# Editing a nanobody against a Treponema protein

An arginine, long and positively charged, stood out on a helix beside a short strand. That was our site, on a dinitrogenase iron-molybdenum cofactor biosynthesis domain-containing protein from Treponema sp.

The target: MADKLVGFASLDGLAVDEHFGHAQYWQIYNFAGDAEFVETRKMPPVCGGSCSENFEPAYQLLKDCKALFVAKIGQSAAAYMLGKGLKVFEAAGSIDRLALAIKEQGLV

Our starting nanobody: QVQLQESGGGLVQAGGSLRLSCAVSGITISDYSMYWYRQAPGKQRELVAIIIDEDSIIYADSAKGRFTISRDNTKNTVYLQMDNLKPEDTAVYYCNAKRGSANYWGQGTQVTVSS

Computed backbone of the complex, before any changes:
Amino acid sequence: MADKLVGFASLDGLAVDEHFGHAQYWQIYNFAGDAEFVETRKMPPVCGGSCSENFEPAYQLLKDCKALFVAKIGQSAAAYMLGKGLKVFEAAGSIDRLALAIKEQGLV
Amino acid sequence: QVQLQESGGGLVQAGGSLRLSCAVSGITISDYSMYWYRQAPGKQRELVAIIIDEDSIIYADSAKGRFTISRDNTKNTVYLQMDNLKPEDTAVYYCNAKRGSANYWGQGTQVTVSS
């Protein structure tokens, strides 16, 4: 019964298409059963004109997630999130197809 | 009757590159999700990359930025391009095909990266 939340960096809600540093929209899915859409969370981009390497606001927004899926993530950001216990995957393609693979492989 | 045969492994110096191939017979790879896994001595087998279709790919943390999964459906073959290799990439690399309950494994190919 415990939630297994996963965040996808996606502007249009259909495909993973955002770099972690530029992501403004996170599509949250619950993988406790079938992968079901929960909500969209919005934040200012981490690198919104200058990259301060302040990743804490993104972590606070997303810390209830087991994993994040982004088009690309820099080494500093990935290390920060992993140090907080939040795994970040680089991925491409539709959320629906990625969700099937995530569930079948038990990635979360 | 289904066979996944990895090749392209070997010994390479750190910083070098290798391309692994997984030639598949008995199934059509475009109907399957195709995987690369690796297992280093004394460690559990770990996911490296998944290709679900031409446009849907997932890379594990160990692979991102350095490895590229691809496939050629006309040759029924999956590839793993490995660049900027490090000694910690030393492992047996396995190809795997999955669809529903179907789950086929190759025998693995050894990759050894010397420092």

Every structure and binding effect here was predicted from modelled interfaces, and none was measured. Numbering ran sequentially along each chain, without an antibody scheme. Each trial edited the parent sequence, meaning the best nanobody so far.

## Ile50Phe + Ser56Trp + Ile57Tyr + Tyr59Arg

This variant's predicted affinity sank below that of the parent sequence. All four edits lay in CDR2, and three added aromatic bulk. Neither design settled into a reliable pose, so contacts offered no explanation.

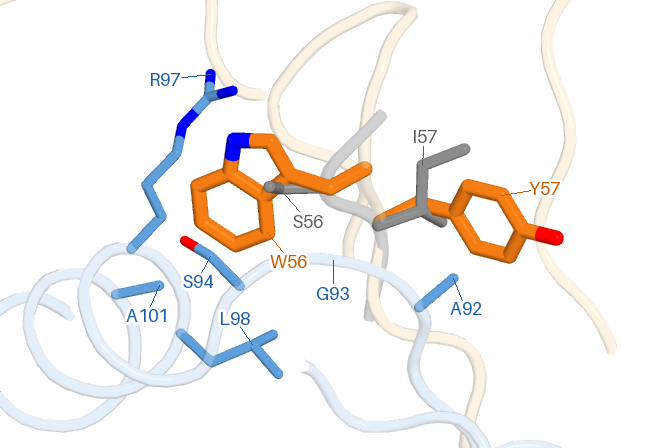
Ser56Trp and Ile57Tyr near target Ala92, Arg97 and Leu98, with old side chains gray, new ones orange and target residues blue. Throughout, dashed lines are the polar contacts of just the one model drawn; the description keeps to bonds found in a majority of the models.

## Ile57Thr + Lys98Ser

Binding-wise, the model rated this variant improved, and we kept both edits. A pose now emerged. In CDR2, Thr57 made a backbone-to-backbone hydrogen bond with target Ala92, while Ser98 in CDR3 grazed target Glu104 and Gln105. Smaller side chains may have allowed a closer approach, though neither edit was tested alone.

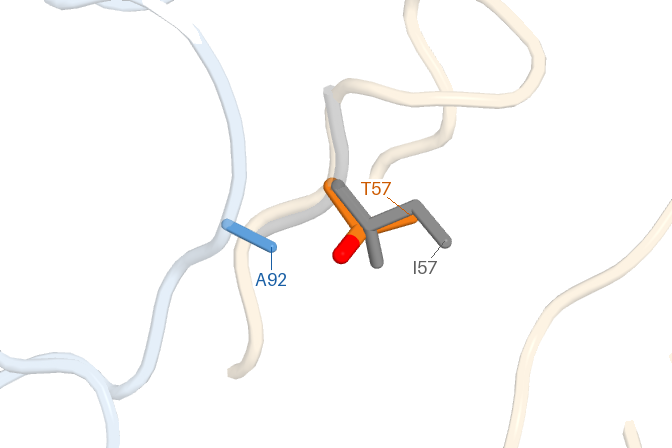
Ile57Thr beside target Ala92.

## Tyr59Trp

Predicted affinity went down. The backbone of Tyr59, in CDR2, had hydrogen-bonded to that of Glu90 on the target's strand. With tryptophan the pose became uncertain, perhaps because the larger ring hindered that pairing.

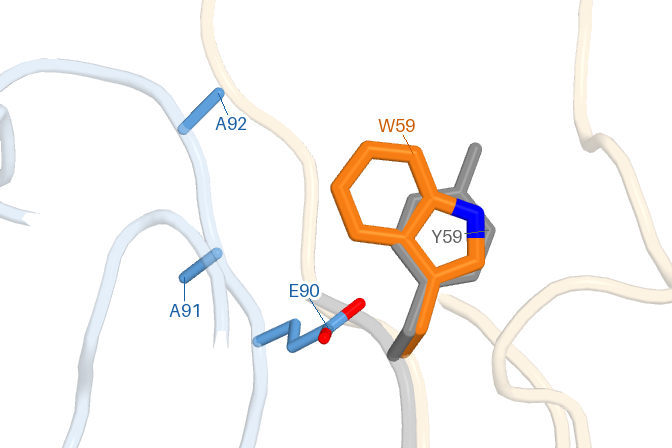
Tyr59Trp near target Glu90, Ala91 and Ala92.

## Thr28Ile + Ile29Phe + Ile52Pro + Ser56Thr

With these edits, the modelled complex weakened sharply, and no dependable pose remained. The two CDR1 residues had made no lasting contact. Ser56 had brushed the target, and Ile52 had rested against target Arg97, Leu98 and Ala101. Proline, which restricts the backbone, may have distorted CDR2.

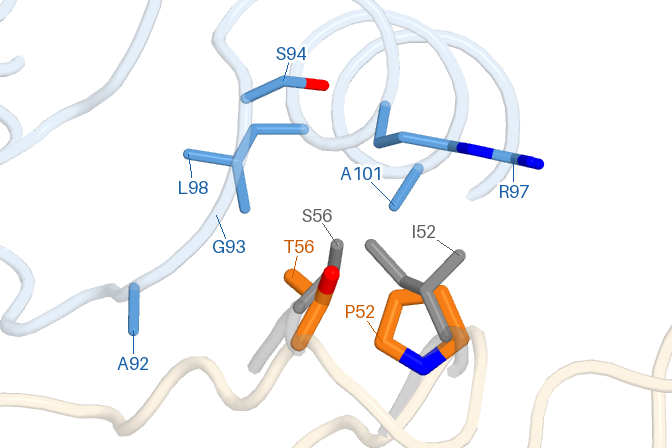
Ile52Pro and Ser56Thr, laid onto the earlier pose, near target Arg97, Leu98 and Ala101.

## Tyr35Phe + Asp53Glu

Built from the parent sequence, this variant was predicted to be much the weaker binder. Tyr35 in CDR1 had both leaned on and hydrogen-bonded to target Gln105, and Asp53 in CDR2 had formed a salt bridge with target Arg97. Removing a hydroxyl and lengthening the acid left no clear pose, and either could have been responsible.

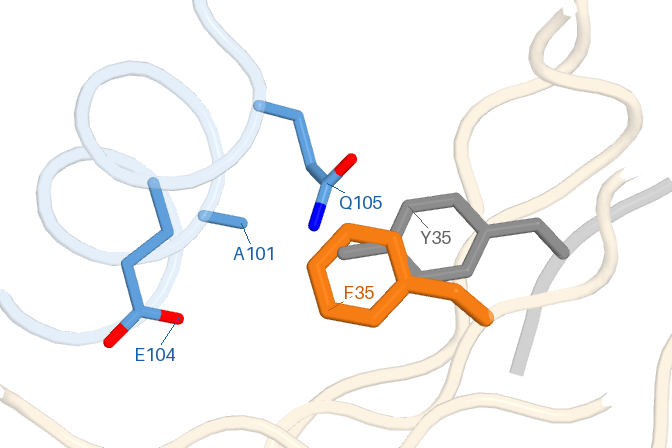
Tyr35Phe near target Ala101, Glu104 and Gln105.

## Ile52Tyr + Ser98Glu

The variant's computed affinity fell far below that of the parent sequence, and its placement became unreliable. Tyrosine may have crowded the target helix where Ile52 had fitted. Glutamate, meanwhile, could have been repelled by target Glu104.

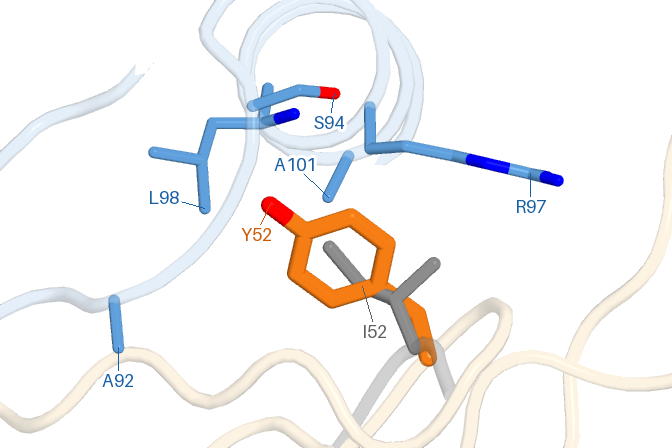
Ile52Tyr, laid onto the earlier pose, near target Arg97, Leu98 and Ala101.

## Ile52Val

Predicted binding was improved, and valine stayed. One carbon smaller, it still touched target Arg97 but gave up target Leu98 and Ala101. Lost contacts hardly explained a gain, although a compact residue might have let CDR2 sit more comfortably.

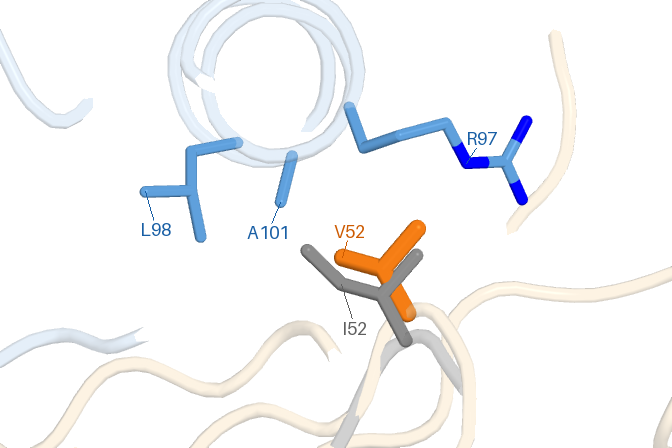
Ile52Val beside target Arg97, Leu98 and Ala101.

## Asp55Glu + Ser56Thr

Predicted affinity dropped for this CDR2 pair. Glu55 preserved the main-chain hydrogen bond to Gly93 in the target's loop. Where serine had only skimmed the surface, Thr56 pressed against target Gly93, Arg97 and Leu98. That closer packing left the decline unexplained.

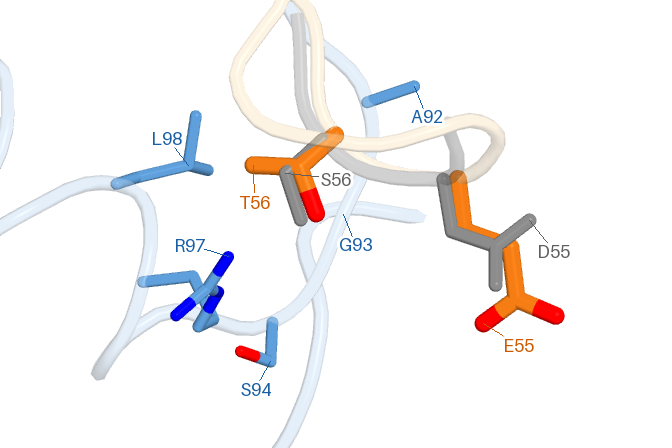
Ser56Thr and Asp55Glu near target Gly93, Arg97 and Leu98.

## Ile50Glu + Thr57Asp

Owing to these edits, the predicted complex weakened greatly and lost its defined pose. Ile50 had lain against target Ala101, and Thr57 had paired with target Ala92. Burying acids beside nonpolar residues costs them their surrounding water, a plausible penalty here.

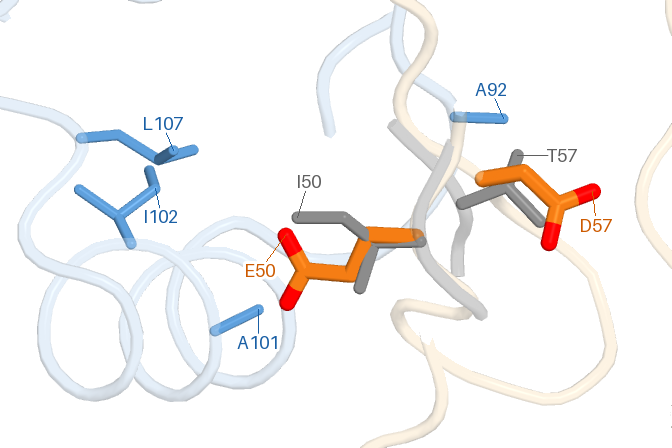
Thr57Asp and Ile50Glu, laid onto the earlier pose, near target Ala92, Ala101, Ile102 and Leu107.

## Tyr35Arg + Gly100Ala

Toward the target, this variant was the weaker binder by a wide computed margin, with no settled pose. Tyr35 had packed against target Gln105, and the backbone of Gly100 in CDR3 had hydrogen-bonded to target Glu104. Arginine may have packed poorly, or alanine may have resisted a shape that glycine allowed.

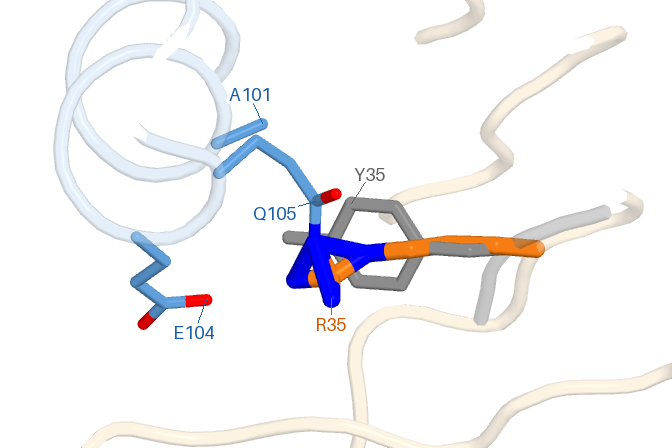
Tyr35Arg near target Ala101, Glu104 and Gln105.

## Asp55Glu + Ser98Phe

Expected affinity ended far below that of the parent sequence, and the model could no longer place the nanobody reliably. Glu55 had previously kept its bond to target Gly93. Suspicion therefore leaned toward phenylalanine, a greasy ring where serine had met the target's polar Glu104 and Gln105.

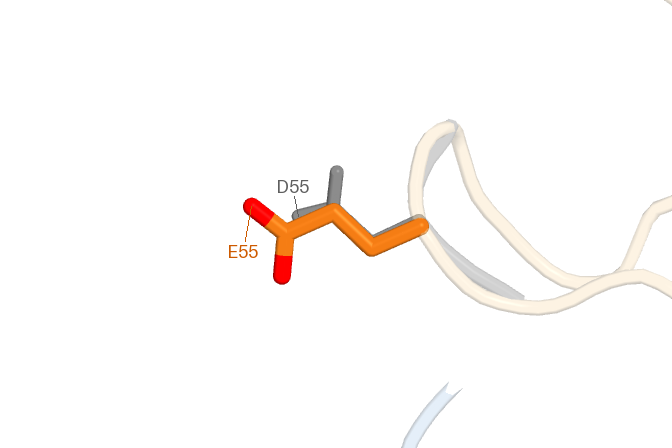
Close-up of Asp55Glu, with no target residue near enough to draw.

## Ser33Thr + Tyr35Ile + Asp55Glu + Ser56Thr

Binding-wise, this variant was improved in the prediction, and all four edits went forward. In CDR1, Thr33 extended a light touch on target Glu104 to Gln105, and Ile35 kept the packing on Gln105. Glu55 still bonded to target Gly93, while Thr56 nestled against target Arg97 and Leu98.

Elsewhere, binder Ile58 reached target Leu107 and binder Ser98 hydrogen-bonded to target Gln105. Binder Tyr37 lost its bond to that glutamine, and binder Ile50 and Val52 left target Ala101 and Arg97, respectively. Since the CDR2 pair had fared worse alone, the CDR1 edits probably mattered, perhaps by reseating the nanobody.

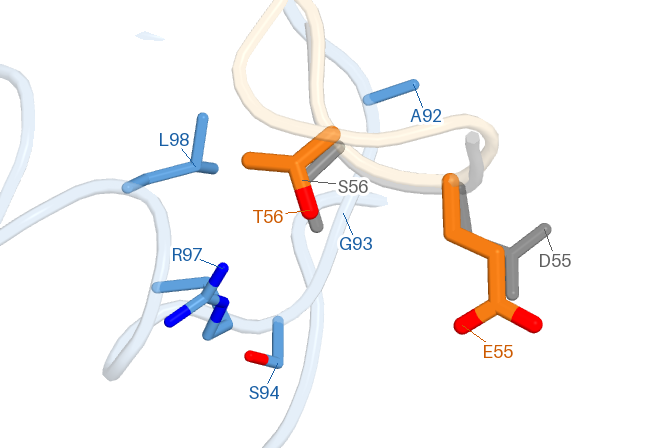
Ser56Thr and Asp55Glu beside target Gly93, Arg97 and Leu98.

## Asp53Glu

Predicted affinity went down steeply. Yet Glu53 retained the salt bridge and even packed against target Arg97, and binder Lys64 gained contact with target Ala78. The contacts did not account for the loss, although the extra methylene may have strained the geometry.

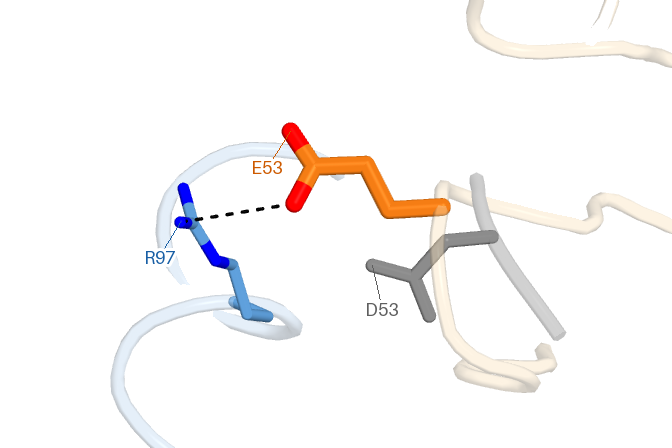
Asp53Glu beside target Arg97.

## Ile29Phe + Ile35Tyr + Thr56Ser + Ser98Arg

With this set, the modelled complex weakened. Phe29 made no lasting contact, Tyr35 packed on target Gln105, and Arg98 kept the hydrogen bond to it. The earlier contacts of binder Tyr37, Ile50 and Val52 returned, but Ser56 only grazed the target. Losing threonine's packing may have contributed.

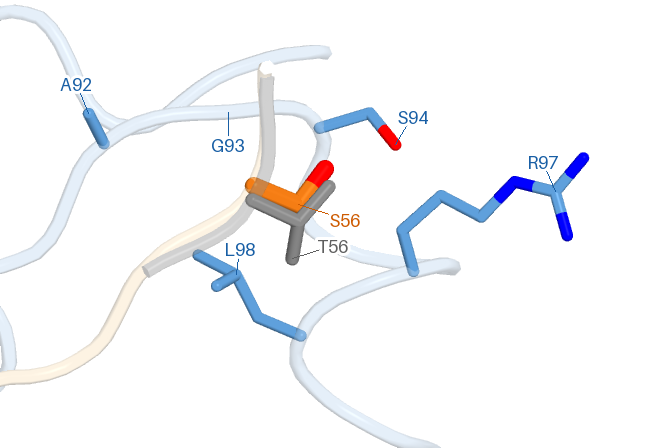
Thr56Ser near target Gly93, Arg97 and Leu98.

## Ile35Tyr + Thr57Ile

This variant, which restored two starting residues, was predicted to be a far weaker binder. No trustworthy pose remained to support the contacts with target Gln105 and Ala92. Tyr35 had been compatible with a pose before, whereas Ile57 never had, suggesting that threonine helped seat CDR2.

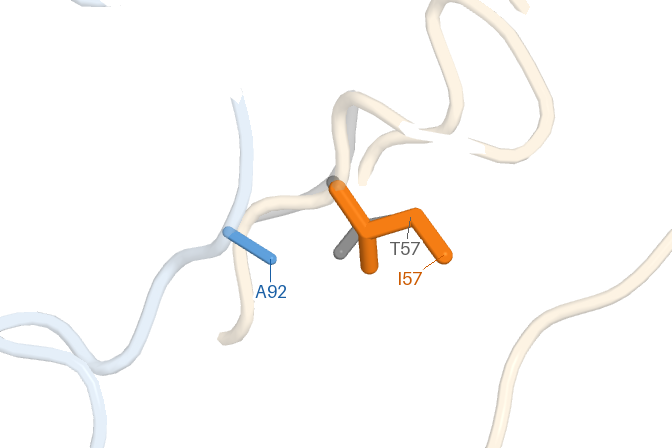
Thr57Ile beside target Ala92.

## Ile29Phe + Tyr59His

The variant's predicted affinity rose far above that of the parent sequence, and we kept both edits. Phe29 again had no steady target contact, and His59 maintained the backbone bond to target Glu90. Next door, framework Ala60 gained packing on target Phe89, while binder Lys64 left target Ile73 and Glu90. The smaller ring may have eased the approach to the strand, though an indirect effect of Phe29 remained possible.

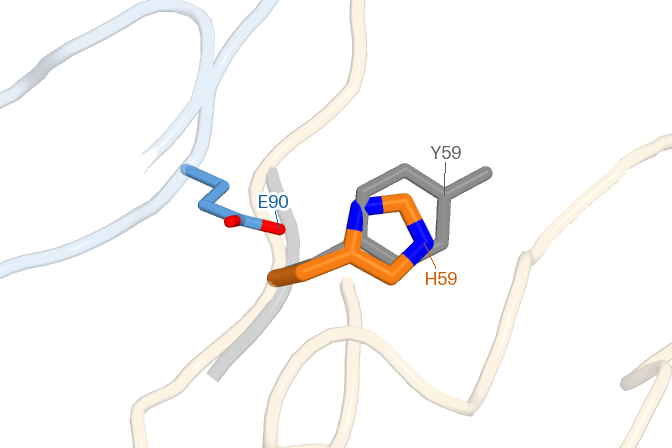
Tyr59His beside target Glu90.

## What the predictions favored

That variant was the best overall, with a confidently modelled interface and far better predicted binding than the start.

Its sequence: QVQLQESGGGLVQAGGSLRLSCAVSGITFSDYTMIWYRQAPGKQRELVAIIVDEETTIHADSAKGRFTISRDNTKNTVYLQMDNLKPEDTAVYYCNASRGSANYWGQGTQVTVSS

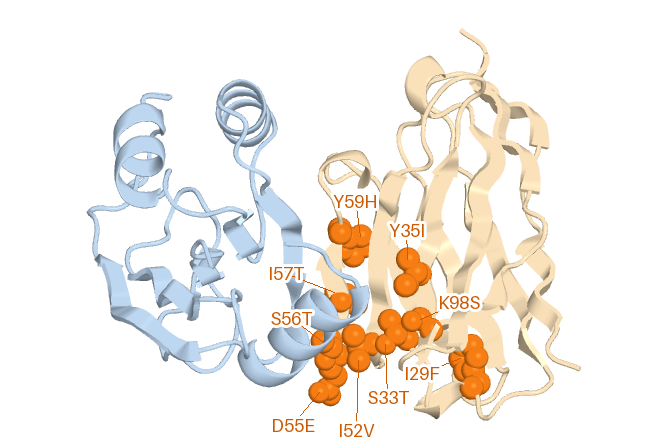
The final complex, target pale blue and binder pale orange, with side chains that differ from the start as orange spheres.

CDR2 carried most of the interface. Binder Thr57 and His59 paired through their backbones with target Ala92 and Glu90, and the predictions favored modest side chains at both. Between them, nonpolar Ile58 packed against target Phe69, Phe89, Leu98 and Leu107, while binder Ala60 also met Phe89.

Along the helix, the models preferred a short acid, binder Asp53, opposite target Arg97, with compact Val52 nearby and Thr56 against target Arg97 and Leu98. Target Gln105 was met by aliphatic packing from binder Ile35 and Ile50, the latter also reaching target Leu107, and by a hydrogen bond from the binder's small, polar Ser98.

The clearest things to avoid were glutamate at binder position 53 and tryptophan at 59. On the less certain evidence of combined edits, the predictions also disfavored proline or tyrosine at 52, acids at 50 and 57, isoleucine at 57, and glutamate or phenylalanine at 98.